Tuning an antibody Fv against a bacterial DUF952 domain protein

The surface this antibody covers on its target, a bacterial DUF952 domain-containing protein, centres on a short helix with a glutamate at each end. Around it lie a patch of aromatic side chains, another helix and several loops.

Target sequence: MTTFIYHIAQRDVWDAAQESGLYHVESLVSEGFIHGSQYGQILKVANAFYRGQRDLVLLCIDAARIQADVYYEAPAHPDGVASPTDIHDADRFPHIYGALNIDAVVRVVDFPPGDDGTFALPKDIVK

Starting Fv: VH: QVQLQESGPGLVKPSETLSLTCTVSGGSVSSSSWSWIRQPPGKGLEWIGYIFRRGITNYNPSLRSRVTISVDTSKNQFSLKLSSVTAADTAVYYCARLASSYYNGESGLDIWGQGTMVTVSS VL: DIQMTQSPSSLSASVGDRVTITCQASQDIVKFLNWYQQKPGKAPKLLIYDASKLQTGVPSRFSGSGSGTDFTFTISSLQPEDIATYYCQQMLELPLTFGLGTKVDIK

Here is the predicted structure of the unmutated complex.
């Protein structure tokens, strides 16, 4: 069974990774990791943080091919309340602690917003 | 809205440890990455280091052997210790939030404290 | 470490003038470049991130452009309140590094 991690990327940042073979994104510097999503988390993330943004692609990443360490972690709570340790695994987000080797990416699909700025899943997404 | 305030002694003797605290209000110290930056009088900005999720720190290699950054969640504060100071460590010290572009419209060192002058003198 | 070279080190211009500041990175940083304004006696303030994106609340007379190694910061019509030192800063890798600053003054 193949486990996939999904990542919303800016097209120009993804294109730049093709030359070096490594995908770098600002969160590696500011947070120490690349943000990923499980399948069921994609739209929640897109509509919360990417509303109305254009020129995005959705990367489908084979978790077994990722060279960097991956941890599934609870989101930080904005009110400073500590997250409970009993969070269900489906409520955790995959975080990739290092630059992403591009040969772990098995599918790239366009991910434009709809007319109202919200997102729907692309037809060609791998599940 | 998040606000930051530096506190600590303005005068430190050579060879001693500079110790500063940044108090976070309007937000949680646990929810972001936090950085220290310094600026010698009349000069540019130097990044000292930061602390982020899981307590992971990263320090400027030029200072790494002398720097410790830590978090006190009970007081909603983070702190800087710089050991074995000399006159070259005289600067204005700033605490700042290091934001991520993942959080829609946030990036870089987007919220700064007022800064505090630290003079290293005998 | 990535070295950031800013030019010019200082300039004077009249109110209403177009002001341009350049920043060159010692290696390709894609678009991971920020611009900060520091008024005398104050903390720096983030104006522009990702080379060209305007921070919330920043006047539209400020803009940025560029990618790779060469970046430009522009004030389209200089105002008296824009007297400050401006710094570029790269976000591609640690340690975070800044340019040496450009002091902007009014003639």
């Amino acid at each position: 069974m193949t486990t996939f991690i999904y990542h919303i990327a800016q097209r120009d940042v993804w294109d730049a990774a093709q030359e070096s073979g490594l995908y770098h994104v600002e969160s590696l510097v500011s947070e120490g990791f690349i943000h990923g999503s499980q399948y069921g988390q994609i739209l929640k993330v897109a509509n919360a943080f990417y509303r109305g943004q254009r020129d995005l692609v959705l990367l489908c990443i084979d978790a077994a091919r990722i060279q960097a360490d991956v941890y599934y972690e609870a989101p930080a709570h904005p009110d400073g309340v500590a997250s409970p340790t009993d969070i269900h695994d489906a409520d955790r987000f995959p975080h990739i602690y290092g630059a992403l080797n591009i040969d772990a990416v098995v599918r790239v699909v366009d991910f434009p917003p709809g007319d109202d700025g919200t997102f729907a899943l692309p037809k060609d997404i791998v599940k | 809205q998040v606000q930051l305030q530096e506190s600590g002694p303005g005068l430190v003797k050579p060879s001693e440890t500079l110790s500063l605290t940044c108090t976070v209000s309007g937000g949680s110290v646990s929810s972001s990455s936090w950085s220290w930056i310094r600026q010698p009088p009349g000069k540019g900005l130097e990044w000292i280091g930061y602390i982020f999720r899981r307590g992971i720190t990263n320090y400027n290699p030029s200072l790494r052997s002398r720097v410790t950054i830590s978090v006190d969640t009970s007081k909603n504060q983070f702190s800087l210790k710089l050991s074995s100071v000399t006159a070259a460590d005289t600067a204005v010290y700033y605490c700042a939030r290091l934001a991520s572009s993942y959080y829609n419209g946030e990036s870089g060192l987007d919220i700064w404290g007022q800064g505090t002058m630290v003079t290293v003198s005998s | 470490d990535i070295q950031m070279t800013q030019s010019p080190s200082s300039l004077s211009a009249s109110v209403g003038d177009r002001v341009t500041i350049t920043c060159q990175a010692s290696q390709d940083i894609v678009k991971f470049l920020n611009w900060y304004q520091q008024k005398p006696g104050k903390a720096p303030k983030l104006l522009i991130y990702d080379a060209s994106k305007l921070q919330t609340g920043v006047p539209s007379r400020f803009s940025g452009s560029g990618s790779g190694t060469d970046f430009t910061f522009t004030i389209s019509s200089l105002q008296p309140e824009d007297i400050a030192t401006y710094y570029c800063q790269q976000m591609l890798e640690l340690p975070l590094t800044f340019g040496l600053g450009t002091k902007v003054d009014i003639k």

Numbering is sequential along each chain rather than by an antibody scheme, and binder residues are labelled heavy or light. All structures and binding outcomes here are computed, not measured.

At the start, heavy CDR3 hydrogen bonds to target Glu26 and Glu31, light CDR3 rests on target Glu26 and Val29, and light CDR1 reaches the helix around target Asp12. Each variant is built on, and compared with, the working design, meaning the best so far.

1. This variant pairs heavy Ser28Pro with heavy Tyr103Arg. The serine grazes target Asp79 and Gly80, while the tyrosine lies against target His35 and Phe49. Swap these in and the Fv is predicted to bind about as well as the working design, which stays unchanged. Neither new residue makes a lasting contact, and heavy Ser101 loses its hydrogen bonds to target Glu26. The contacts don't explain why this costs so little.

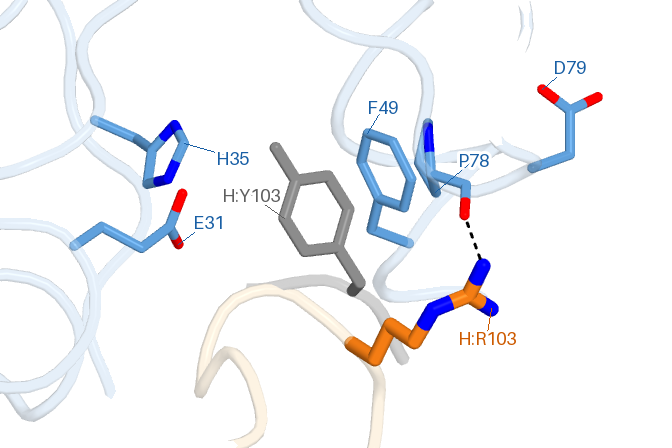
Heavy Tyr103Arg near target His35, Phe49 and Pro78, with the old side chain gray, the new one orange and target residues blue. Dashes in these pictures mark polar contacts in a single prediction; the text goes by what most predictions agree on, which may be fewer bonds.

2. Light Leu94Ile and light Leu96Phe both sit by target Val29, which the first leucine presses against and the second only brushes. With this variant, binding is expected to decrease sharply, so both leucines stay. The Fv can no longer be placed reliably on the target. Crowding around the valine is one possibility, but neither mutation can be blamed alone.

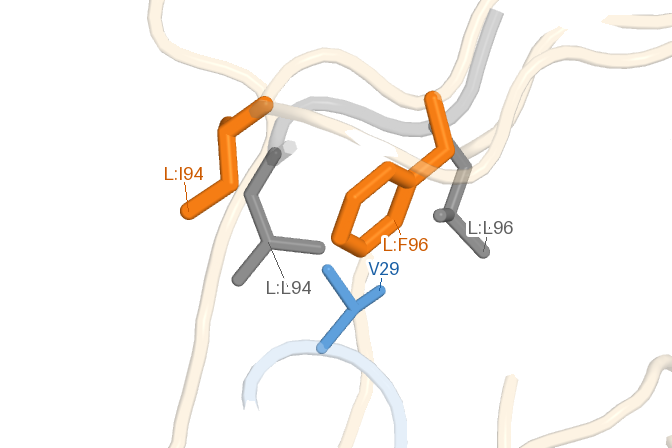
Light Leu94Ile and Leu96Phe beside target Val29, with the variant laid onto the earlier pose.

3. Light Leu92Tyr changes a CDR3 leucine that skims target His24 and Val29. If it is applied, predicted binding goes up, and the tyrosine joins the working design. It packs against His24 and hydrogen bonds to it through its own backbone, while heavy Ser107 gains a hydrogen bond to target Glu26. The broad ring probably covers the histidine better than leucine can.

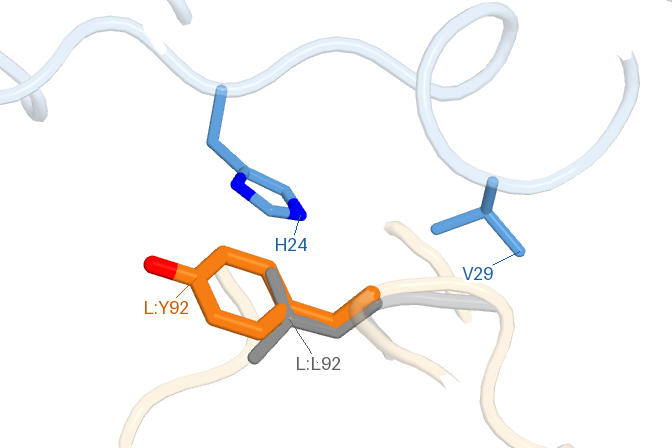
Light Leu92Tyr beside target His24 and Val29.

4. Heavy Leu98Ile alters a CDR3 residue resting on target Ser30. By the model's reckoning, this variant is a much weaker binder, and leucine stays. Isoleucine still meets Ser30, but heavy Tyr50 loses its hold on target Val29 and Ser30, even as heavy Arg54 gains a salt bridge to target Glu73. Branching closer to the backbone may disturb how neighbouring residues seat on the helix.

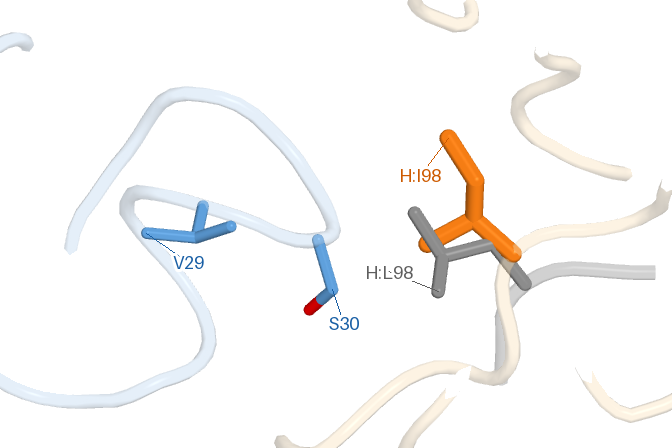
Heavy Leu98Ile beside target Val29 and Ser30.

5. Heavy Ser101Pro comes with light Phe32His. The serine hydrogen bonds to target Glu26, and the phenylalanine covers target Val13, His24, Val25 and Glu26. Swap in the pair and the Fv ends up a far weaker predicted binder, so neither is kept. No dependable pose emerges. Proline has neither a hydroxyl nor a backbone NH to offer the glutamate, and histidine is more polar than phenylalanine, so either could contribute.

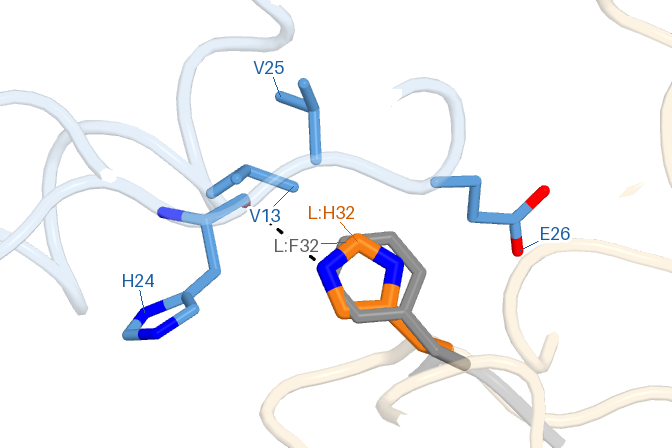
Light Phe32His among target Val13, His24, Val25 and Glu26.

6. Here the heavy chain takes Tyr50Arg, Asn104Ser and Glu106Gly. The tyrosine rests on target Val29 and Ser30 and hydrogen bonds to the Val29 backbone, the asparagine grazes target Phe49 and Gln53, and the glutamate has no regular partner. Binding is expected to increase, and all three carry forward. In a shifted pose, the arginine hydrogen bonds to the backbone of Val29 and Ser30, and heavy Arg54 forms a salt bridge with target Glu73. The new serine and glycine make no lasting contact. Arginine suits exposed backbone carbonyls, though a change in CDR3 shape or charge could matter as much.

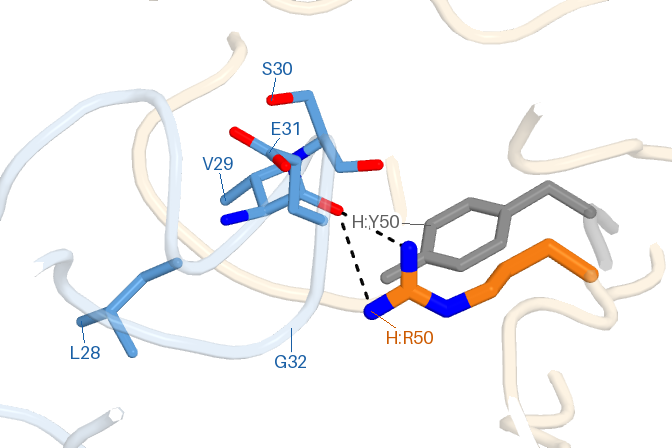
Heavy Tyr50Arg along target Leu28 to Gly32.

7. Heavy Arg50Tyr, Ser104Gly and Ser107Ile replace, respectively, the arginine on the target Val29 and Ser30 backbone, an unengaged serine, and a serine hydrogen bonded to target Glu26. If these are applied, modelled binding goes down steeply, and the working design stands. Tyrosine keeps the bond to Val29 but not Ser30, and isoleucine scarcely reaches Glu26. Losing a hydroxyl beside a carboxylate is a plausible cost, though it isn't isolated here.

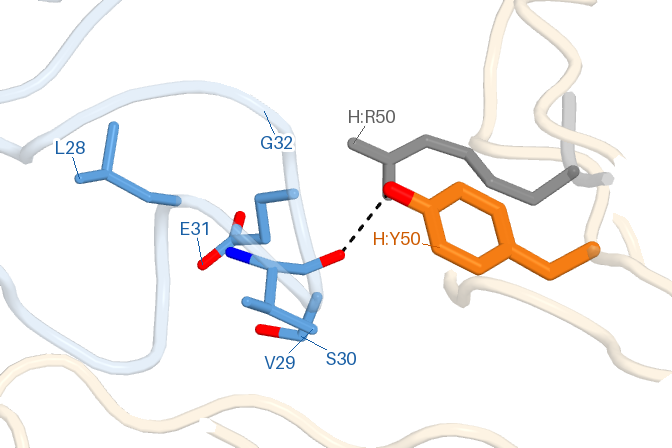
Heavy Arg50Tyr along target Leu28 to Gly32.

8. Heavy Arg50Tyr now accompanies heavy Tyr103Ser and light Tyr92Leu. The arginine bonds to the target Val29 and Ser30 backbone, heavy Tyr103 contacts target Phe49, Ala76 and Pro78, and light Tyr92 holds target His24. The model rates this variant a much weaker binder, and it is dropped. The new tyrosine engages Val29 and the leucine still meets His24, but the serine finds no partner, and heavy Ser101 loses its bonds to target Glu26. Several losses probably add up.

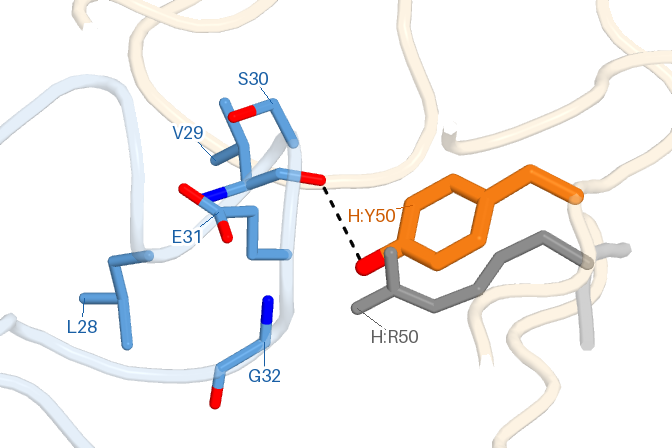
Heavy Arg50Tyr facing target Val29, Ser30 and their neighbours.

9. Heavy Ser101His, Tyr102Asn and Ser107Asn all fall in CDR3. Both serines hydrogen bond to target Glu26, and the tyrosine nestles against target His35, Phe49 and Tyr50. Swap these in and the Fv ends up far weaker in predicted binding, so none is kept. The serines' bonds disappear, and heavy Asn102 reaches only His35. Small hydroxyls seem to fit around the glutamate better than longer polar groups, though lost aromatic packing may share the blame.

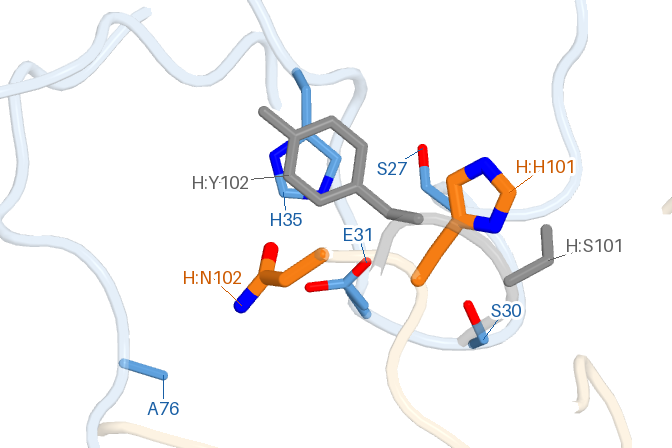
Heavy Tyr102Asn and Ser101His near target Ser27, Glu31 and His35, with the old binder laid onto the new pose.

10. Heavy Arg50Lys and heavy Phe52Asn change CDR2, where the arginine bonds to the target Val29 and Ser30 backbone and the phenylalanine lies over target Glu31 and Gly32. With this variant, binding is expected to increase, and it becomes the working design. Lysine makes only glancing contact, but asparagine hydrogen bonds to the Glu31 backbone, and heavy Ser33 bonds to the Ser30 backbone. This exposed main chain may prefer a small polar partner to a ring, although neither mutation is tested alone.

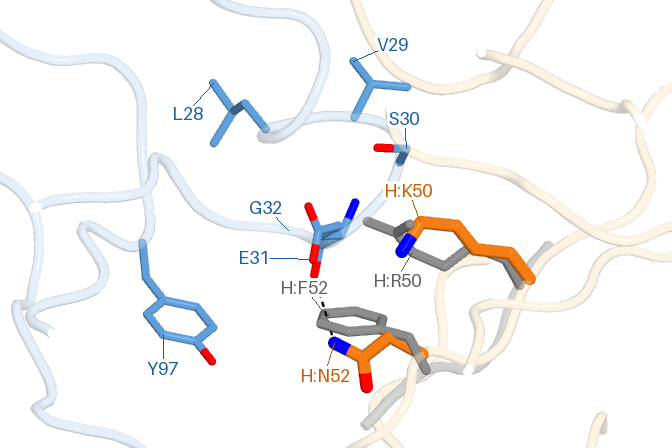
Heavy Arg50Lys and Phe52Asn near target Val29 to Gly32 and Tyr97.

11. Light Tyr92Thr and light Leu96Phe replace a tyrosine packed and hydrogen bonded to target His24 and a leucine resting on target Val29. If both are applied, predicted binding falls a long way, and neither carries forward. The pose moves, with threonine leaving His24 and phenylalanine spreading over target Val29 and Ser30. Losing the histidine may hurt, as may the extra bulk at light 96.

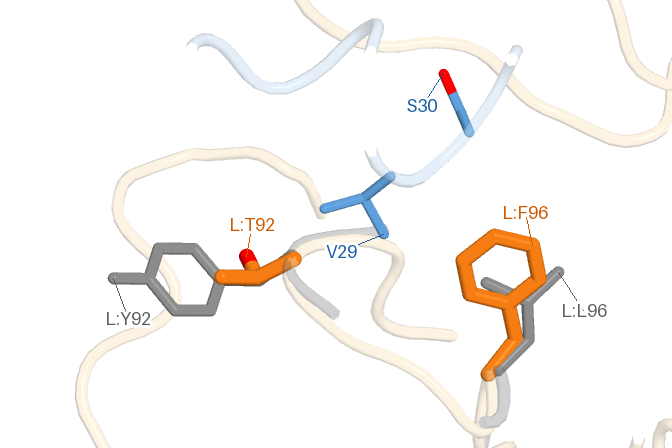
Light Leu96Phe and Tyr92Thr by target Val29 and Ser30, with the old binder laid onto the new pose.

12. Heavy Tyr102Thr changes the ring lying against target His35, Val45, Phe49 and Tyr50. By the model's reckoning, this is a weaker binder than the working design, so tyrosine stays. Threonine retains only His35, and neighbouring heavy Tyr103 loses its hydrogen bond to the target Ala76 backbone. This single mutation suggests that it takes a large ring to span the mostly hydrophobic patch.

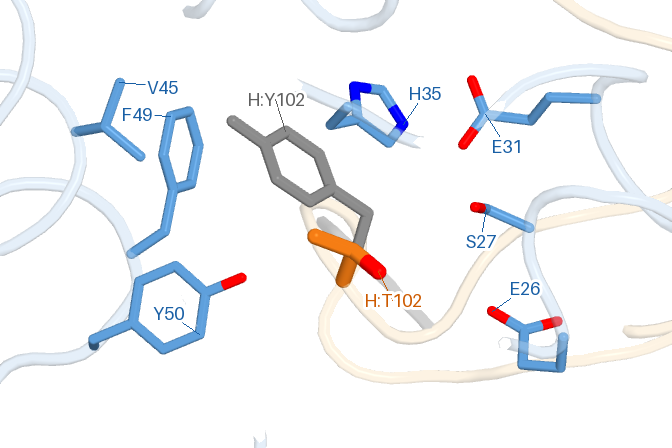
Heavy Tyr102Thr facing target His35, Val45, Phe49 and Tyr50.

13. Heavy Lys50Arg is paired with heavy Arg53Val. The lysine just brushes target Val29 and Ser30, and heavy Arg53 leans on target Ala76. Swap these in and the Fv ends up a stronger predicted binder, so both are kept. Heavy Arg50 hydrogen bonds to the Val29 backbone, while the valine only grazes Ala76. The restored bond is a reasonable explanation, but removing a long, charged side chain at heavy 53 could also help.

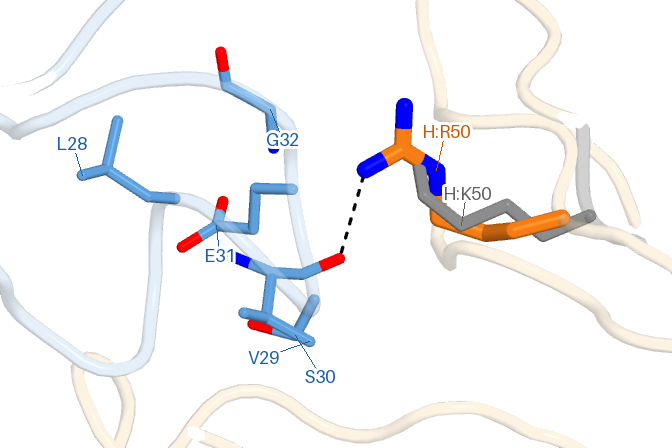
Heavy Lys50Arg along target Leu28 to Gly32.

14. Heavy Ser31Val changes a CDR1 serine in faint contact with target Asp79. With this variant, binding is expected to stay about level, and the working design keeps serine. Valine settles against target Pro78, while heavy Tyr103 loses contact with target His35. These changes may cancel, or this edge may contribute little.

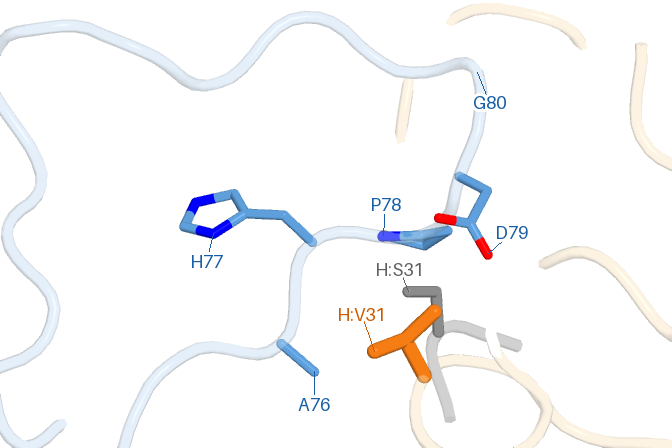
Heavy Ser31Val beside the target loop from Ala76 to Gly80.

15. Heavy Leu98Asp, Ser101Thr and Tyr102Arg replace the leucine on target Ser30, a serine bonded to target Glu26, and the ring on target His35, Val45, Phe49 and Tyr50. If they are applied, computed binding goes down sharply, and the variant is set aside. Its pose is too uncertain to read contacts from. Putting charges at two packing positions is a likely cause, but the three effects can't be separated.

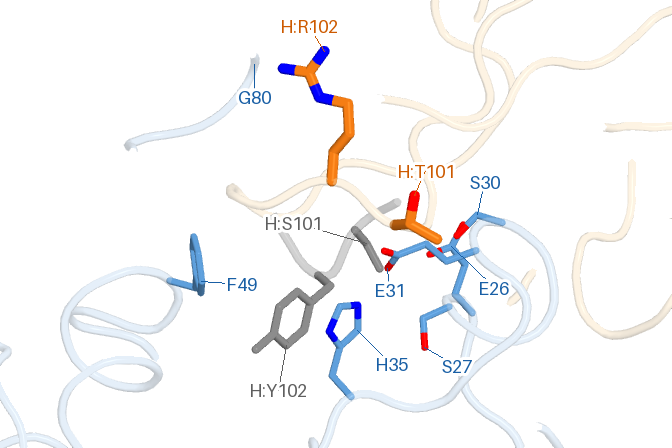
Heavy Tyr102Arg and Ser101Thr near target Glu26, His35 and Phe49, with the variant laid onto the earlier pose.

The best design overall is variant 13, which is predicted to bind far better than the start. It carries heavy Tyr50Arg, Phe52Asn, Arg53Val, Asn104Ser and Glu106Gly, plus light Leu92Tyr.

Final Fv: VH: QVQLQESGPGLVKPSETLSLTCTVSGGSVSSSSWSWIRQPPGKGLEWIGRINVRGITNYNPSLRSRVTISVDTSKNQFSLKLSSVTAADTAVYYCARLASSYYSGGSGLDIWGQGTMVTVSS VL: DIQMTQSPSSLSASVGDRVTITCQASQDIVKFLNWYQQKPGKAPKLLIYDASKLQTGVPSRFSGSGSGTDFTFTISSLQPEDIATYYCQQMYELPLTFGLGTKVDIK

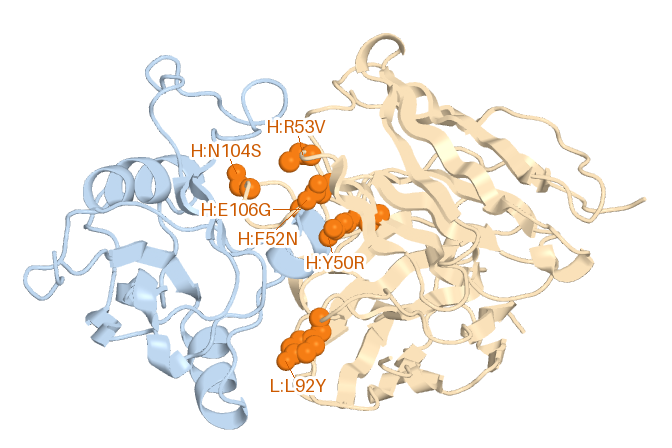
The whole final complex, with the target pale blue, the binder pale orange and side chains that differ from the start as orange spheres.

The predictions favor a binder that meets the central helix with hydrogen bonds and surrounds it with well-fitted packing. Heavy Ser33, Arg50 and Asn52 address the backbone of target Val29 to Glu31. Small hydroxyls meet the acidic side chains, with heavy Ser101 and Ser107 at target Glu26 and heavy Ser100 at target Glu31. Support for this polar network comes from combined mutations and modelled contacts, so individual contributions remain uncertain.

The clearest preferences, each backed by a single mutation, are leucine at heavy 98 against target Ser30, tyrosine at heavy 102 across the target Phe49 patch, and tyrosine at light 92 against target His24. The favored design also keeps light Phe32 on target Val13 and Val25, light Leu94 and Leu96 on target Val29, and salt bridges from light Lys31 to target Asp12 and from heavy Arg54 to target Glu73.

Heavy 28, 31 and 103 appear more forgiving. The predictions argue against isoleucine at heavy 98 and small residues at heavy 102. More tentatively, they disfavor charges at either position, phenylalanine at light 96, and replacing the serines around target Glu26.